# Nanobody variants against the aspartate carbamoyltransferase catalytic chain

Target, from Pseudomonadota (possibly a single domain): MGAKKQVAAQSQQEFLRASMTELGMTRSAFAQRISVPVKTLDKWMAPANTTDFRNMPDVVWAYVREILEWDSKSV

Starting nanobody: QVQLVESGGGLVQPGGSLRLSCAASGFTFSYYFMTWVRQAPGKGPEWIATILPLGNTAYDDSTKGRFTISRDNAKNTLYLQMTSLKPEDTALYYCAKLRKGPSYDPLKAIEYRGPGTQVTVSS

Here is the predicted structure of the unmutated complex.
């Protein structure tokens, strides 16, 4: 049973975790790949009901999807 | 000489549709994030949408669902399909080439922009 790319109807936190798993990246490697500080990634991954939580900009959502699409073509 | 030339603007009634085009030259179009921005008289610029090289898109909430950004990398052309137009959409619409590098604020990343095409929505 193979892992599948998850794109729609996910929480921001679920999307980021699934993306890191699909890419085989640690949290710090993923932050570097998407060119954000680790602390920013931590805020995007924080539980939505906390003061640390920050909404991830739509452009970042699009960029992560672009990276995943590119990775799936690089067999 | 980067050039961006918008077209397709005009006068349209509320509820109408328009398709804007942006012809790009002087750079490798397929490598860059491309963006639509609008500006009404007396207001600051308003980001509409950004499209990435492989076609992934991001939208501002105010026009999401009504406006669709697309690109044709073979024709070096950026598009904005606008539907369900409202008087509040009246503005100068321009396309922009974003500089390479990590910027998640499209308005701050604009490297080049076109002169724009006017969209006027009036009954």
């Amino acid at each position: 049973m193979g892992a599948k790319k998850q794109v729609a109807a996910q929480s921001q936190q679920e999307f980021l975790r699934a993306s890191m798993t699909e890419l085989g990246m640690t949290r710090s490697a993923f932050a570097q790949r998407i060119s954000v500080p680790v602390k920013t990634l931590d805020k995007w991954m924080a539980p939505a009901n906390t003061t640390d939580f920050r909404n991830m900009p739509d452009v970042v959502w699009a960029y992560v999807r672009e990276i995943l699409e590119w990775d799936s073509k690089s067999v | 000489q980067v050039q961006l030339v918008e077209s397709g603007g005009g006068l349209v009634q509320p509820g109408g549709s328009l398709r804007l085009s942006c012809a790009a030259s002087g750079f490798t179009f397929s490598y860059y994030f491309m963006t639509w921005v609008r500006q009404a008289p007396g207001k600051g610029p308003e980001w509409i949408a950004t499209i990435l090289p492989l076609g992934n898109t991001a939208y501002d909430d105010s026009t999401k669902g009504r406006f669709t950004i697309s690109r044709d990398n073979a024709k070096n052309t950026l598009y904005l399909q606008m539907t369900s137009l409202k008087p509040e959409d009246t503005a100068l619409y321009y396309c922009a080439k974003l500089r390479k590098g990590p910027s998640y604020d499209p308005l701050k990343a604009i490297e080049y922009r076109g002169p724009g095409t006017q969209v006027t929505v009036s009954s």

The site comprised a helical stretch of the target from D58 to K73 and the neighbouring loop residues S35 and V36. It offered both nonpolar surface (V36, V59, V60, A62, Y63) and acidic side chains (D58, E66, E69). Numbering is sequential along each chain and follows no antibody scheme, and all changes were in the binder. Every structure and outcome here was computed, and none was measured.

## CDR3 and the CDR2 edge

S103G/Y104F scored below the starting sequence. Binder Y104 had lain against target V36, V59, V60 and Y63 and hydrogen-bonded to the I34 backbone. Phenylalanine, lacking the hydroxyl, kept only V36 and V60, while binder G103 merely grazed target S35. The lost contacts offered a plausible cause, though glycine may also have loosened the loop.

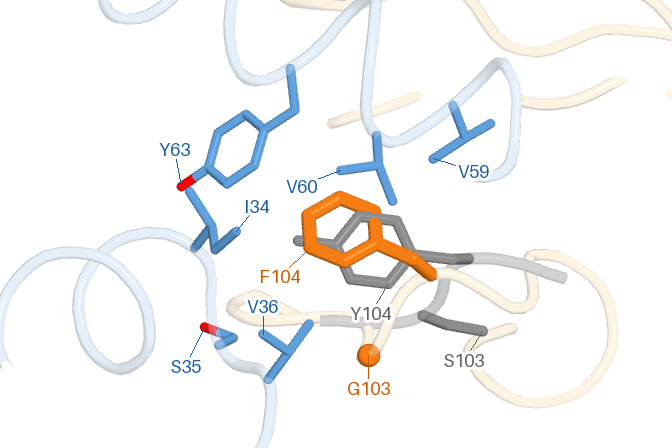
S103G/Y104F near target I34, S35, V36 and Y63, with old side chains gray, new ones orange and target residues blue. Dashes in these pictures mark polar contacts in a single prediction; a bond that most other predictions lack is treated as absent in the text.

A58D/P102G scored far below the start, and no reliable complex was predicted. Binder A58 had rested on target D58 and V59, where an aspartate could meet charge repulsion. Binder P102, beside target S35, also gave up its rigid ring.

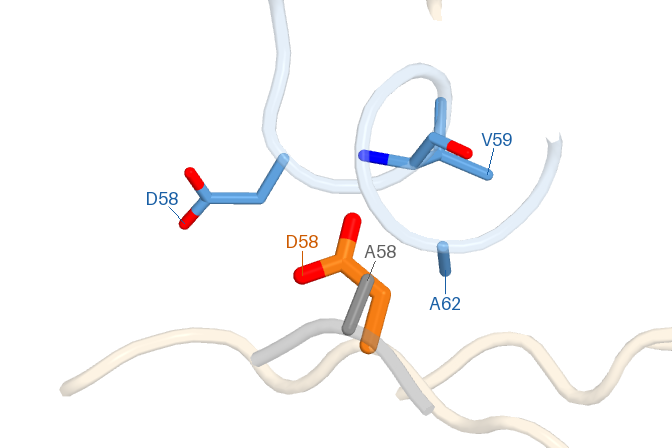
Binder A58D beside target D58, V59 and A62.

P53L/Y59A scored above the start and became the parent sequence. Binder P53 had only brushed target E66, whereas L53 hydrogen-bonded to it through the backbone, plausibly because leucine has the amide hydrogen that proline lacks. Binder G55 gained a similar bond, while position 59 stayed in marginal contact with target D58. Neither change was tested alone here.

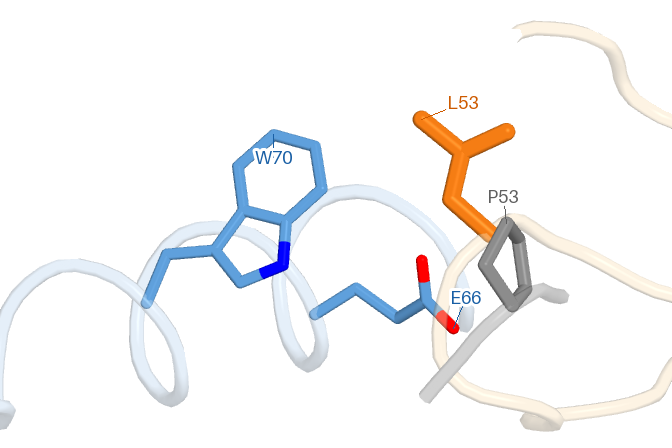
P53L beside target E66 and W70.

F33M/N56S fell far below the new parent and could not be placed with confidence. Binder F33 had covered target V59 and Y63, and binder N56 had lain along target E66 with a backbone hydrogen bond. Losing the aromatic ring, shortening residue 56, or both could have been responsible.

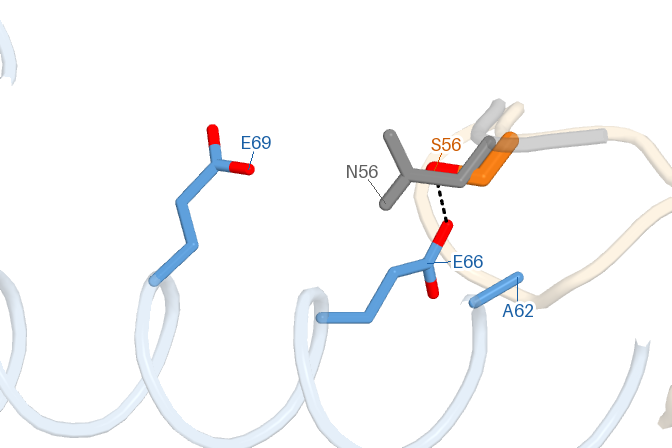
N56S near target A62, E66 and E69.

## Aromatic side chains around target V59 and Y63

Y104F alone scored far below the parent sequence, leaving no dependable binding geometry. Only the hydroxyl had been removed, which suggested that this group, seen bonding to the target I34 backbone, helped seat the ring among target V36, V59, V60 and Y63.

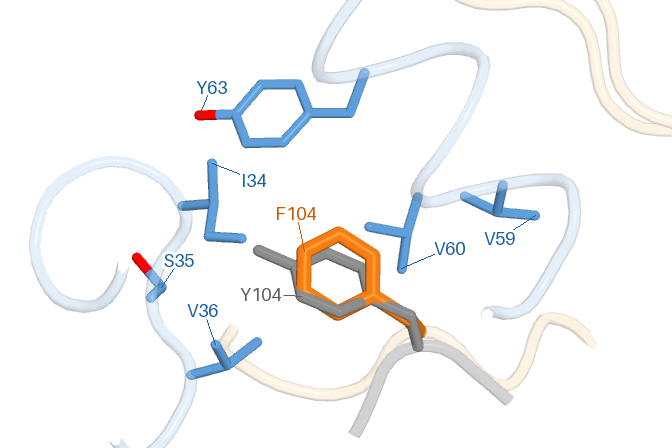
Y104F among target I34, V36, V59, V60 and Y63.

With F33W, the design scored above the parent, and the change was carried forward. Tryptophan met the same target residues, V59 and Y63, and its broader ring probably covered them better. Binder W47 also regained contact with target V59, and binder N56 with target A62 and R65, although N56 lost its backbone bond to E66.

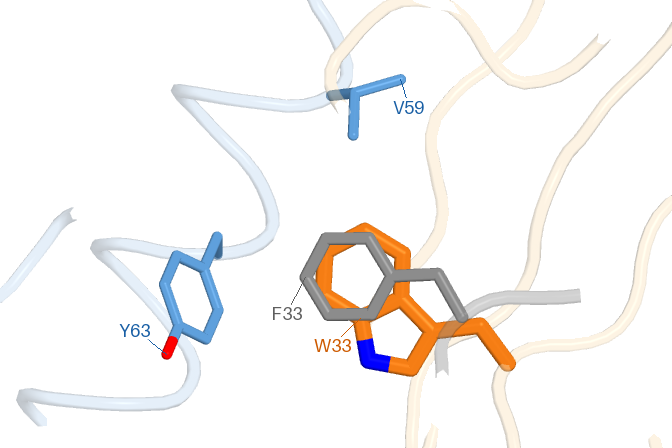
F33W against target V59 and Y63.

W33F/A59Y came in far below this parent. Binder F33 retained target Y63 but no longer reached V59, while residue 59 kept its backbone hydrogen bond to target D58. The contacts therefore pointed to the smaller ring at 33 as the likelier cause.

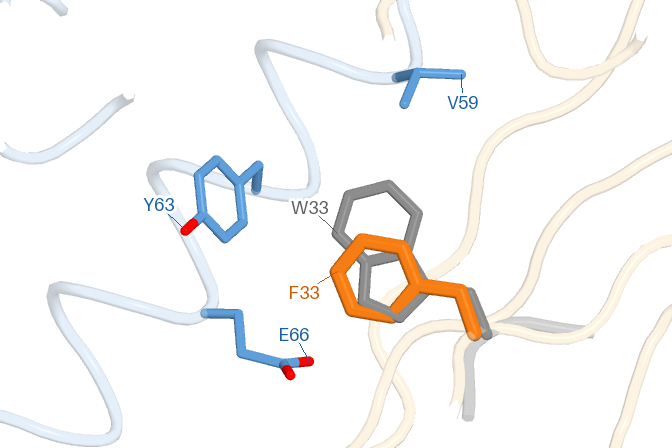
W33F near target V59, Y63 and E66.

## CDR2 and CDR3 along the target helix

N56F/P102T scored far below the parent sequence, with no trustworthy placement. Binder N56 had fitted against target A62, R65 and E66 and hydrogen-bonded to E69, a polar role that phenylalanine cannot fill. Threonine also replaced the binder proline that now leaned on target Y63.

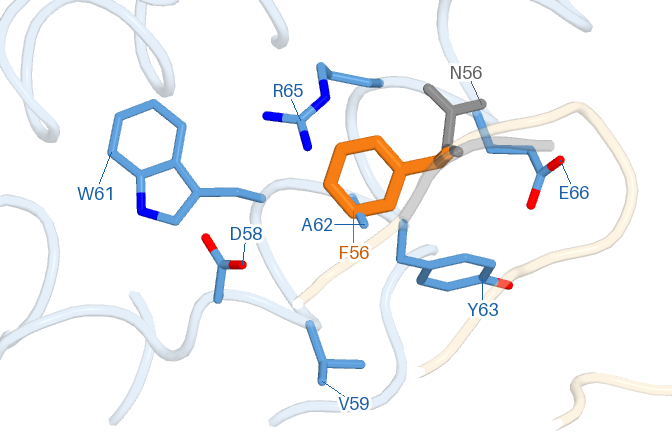
N56F overlaid on the parent's pose, near target A62, R65 and E66.

N56Y/Y104F likewise landed far below the parent, its position on the target unresolved. A bulky ring may have crowded target R65 and E66, but Y104F had already been costly alone, so the variant said little about tyrosine at 56.

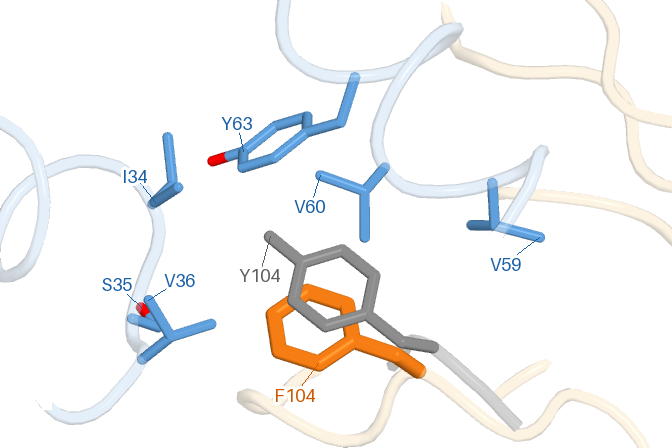
Y104F overlaid on the parent's pose, near target I34, V36 and Y63.

The A58K/P102W variant scored far below the parent and yielded no credible complex. Lysine might have complemented target D58, but both changes put large side chains where compact ones had touched the target, at D58 and V59 for alanine and Y63 for proline. Crowding was a possible explanation.

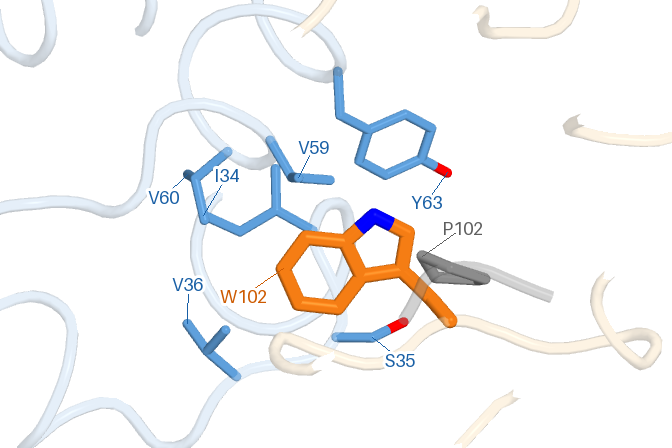
P102W overlaid on the parent's pose, near target S35, V36 and Y63.

L52G/S103G dropped far below the parent, without a reliable docked arrangement. Binder L52 had spanned target A62, Y63 and E66, and glycine removed that nonpolar cover. Binder S103 had only skimmed target V59, so any cost there more likely came from added flexibility.

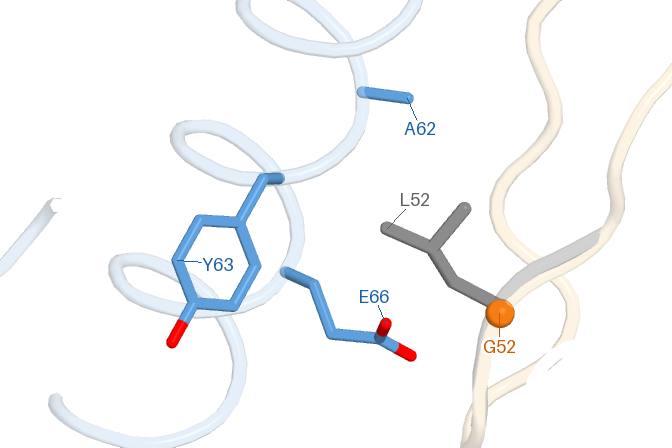
L52G overlaid on the parent's pose, beside target A62, Y63 and E66.

L52M/P102N scored below the parent sequence. Both new residues added contacts: binder M52 reached target V59, and binder N102 hydrogen-bonded to target S35 and Y63. However, binder Y104 lost its bond to target I34 and its contact with V59, and binder N56 left target A62. The local gains apparently did not offset these losses.

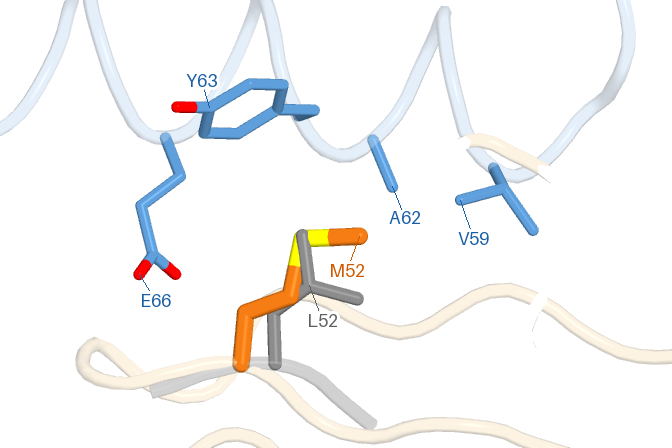
L52M against target V59, A62, Y63 and E66.

## The acidic residues and their surroundings

A59Y scored about level with the parent, and alanine was retained. Either residue bonded to target D58 through its backbone, which may explain why the side chain mattered little. By inference, P53L and W33F had been the more influential changes in their earlier pairs.

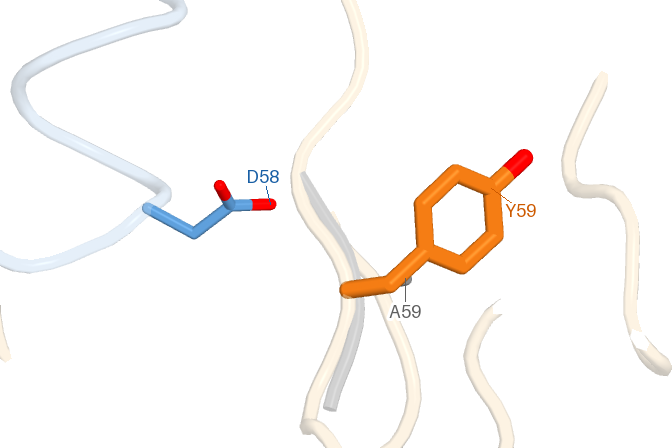
Binder A59Y beside target D58.

L54V/N56P scored far below the parent, and its placement was uncertain. Binder L54 had touched target E66 and E69, with a backbone bond to E66. Valine has a shorter reach, while proline at 56 removed the side chain that bonded to target E69 and may have distorted the turn.

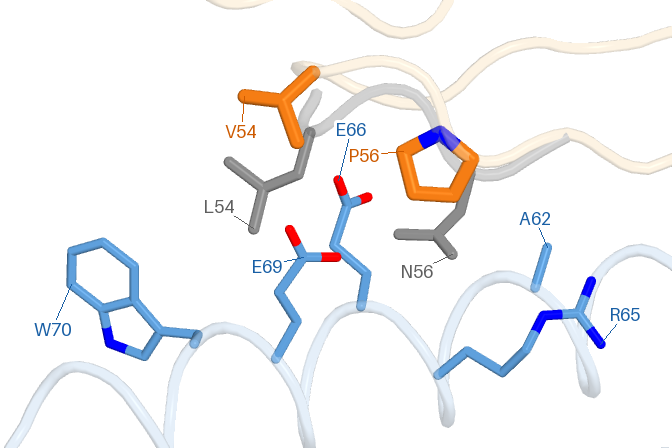
L54V/N56P overlaid on the parent's pose, near target R65, E66, E69 and W70.

Y31D/G55R scored above the parent sequence and replaced it. The contacts did not explain this: binder position 31 had no persistent target partner before or after, and position 55 stayed at the fringe of target E66. Longer-range attraction between arginine and the acidic helix was possible but untested.

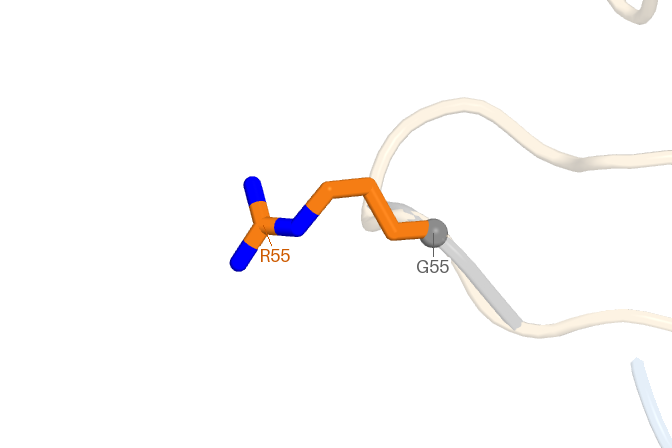
G55R, with no target residue near enough to be drawn.

N56D/T57Y ended far below that parent, with no convincing complex. Binder N56 had hydrogen-bonded to target E66 and E69, and aspartate put a negative charge in place of that donor, probably repelling both. Binder T57 had bonded to target R65 through its backbone, and the effect of tyrosine there could not be separated.

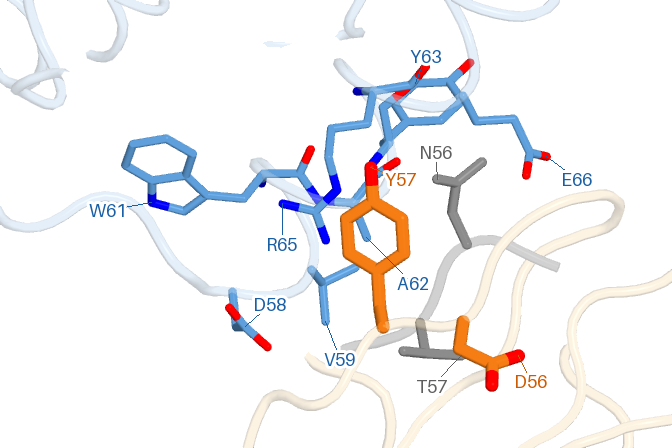
N56D/T57Y overlaid on the parent's pose, near target A62, R65 and E66.

## Around target Y63 and E66

For L53Y/P102V, the score was below the parent's. Binder Y53 preserved the backbone bond to target E66, but binder V102 lost proline's contact with target Y63 and made only glancing contact with S35. That loss may have contributed, as may the separation of binder N56 from target R65.

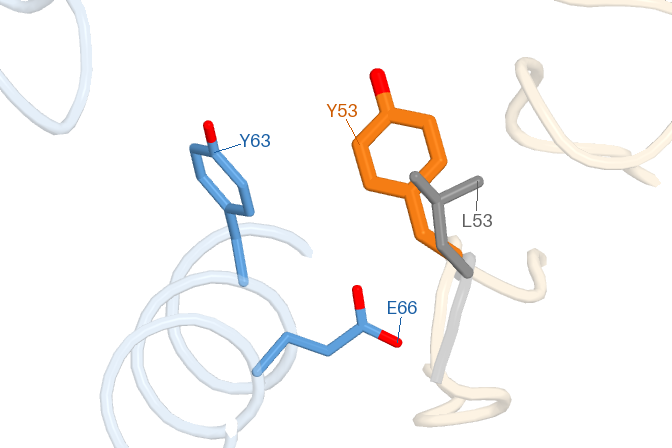
L53Y near target Y63 and E66.

L52H/P102R scored far below the parent sequence and could not be positioned reliably. Binder L52 and P102 had both presented nonpolar surface to target Y63. Polar histidine and long, charged arginine presumably suited that setting less well, although their separate costs remained unknown.

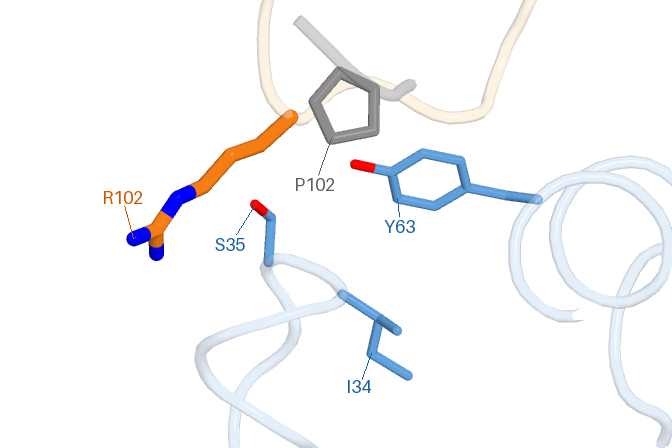
P102R overlaid on the parent's pose, near target I34, S35 and Y63.

## The whole interface

The best design carried Y31D/F33W/P53L/G55R/Y59A and scored far above the start, with moderate confidence in its predicted interface.

Final nanobody: QVQLVESGGGLVQPGGSLRLSCAASGFTFSDYWMTWVRQAPGKGPEWIATILLLRNTAADDSTKGRFTISRDNAKNTLYLQMTSLKPEDTALYYCAKLRKGPSYDPLKAIEYRGPGTQVTVSS

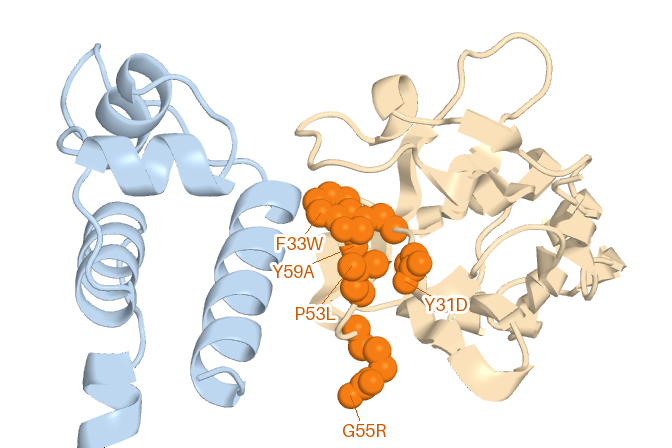
The final complex, with the target pale blue, the binder pale orange and side chains that differ from the start as orange spheres.

The predictions favored nonpolar cover over the target surface around V59 and Y63: tryptophan at binder position 33, leucine at 52, proline at 102 and tyrosine at 104, supported by W47 and P106. Tyrosine was preferred to phenylalanine at 104, although its bond to target I34 was absent from the final model, leaving that explanation tentative.

Along the helix, they favored a CDR2 backbone able to hydrogen-bond to target E66 from binder positions 53 and 54, and a neutral asparagine at 56 bonding to target E66 and E69. Near target D58, the best model kept a small alanine at binder position 58 and a salt bridge from binder K64, while position 59 accepted alanine or tyrosine.

The predictions disfavored acidic residues at binder positions 56 and 58, bulky ones at 56, 58 and 102, glycine at 52, 102 or 103, and proline at 56. These cautions all came from paired changes, so they were less certain than the preferences for W33 and Y104, each of which was tested alone.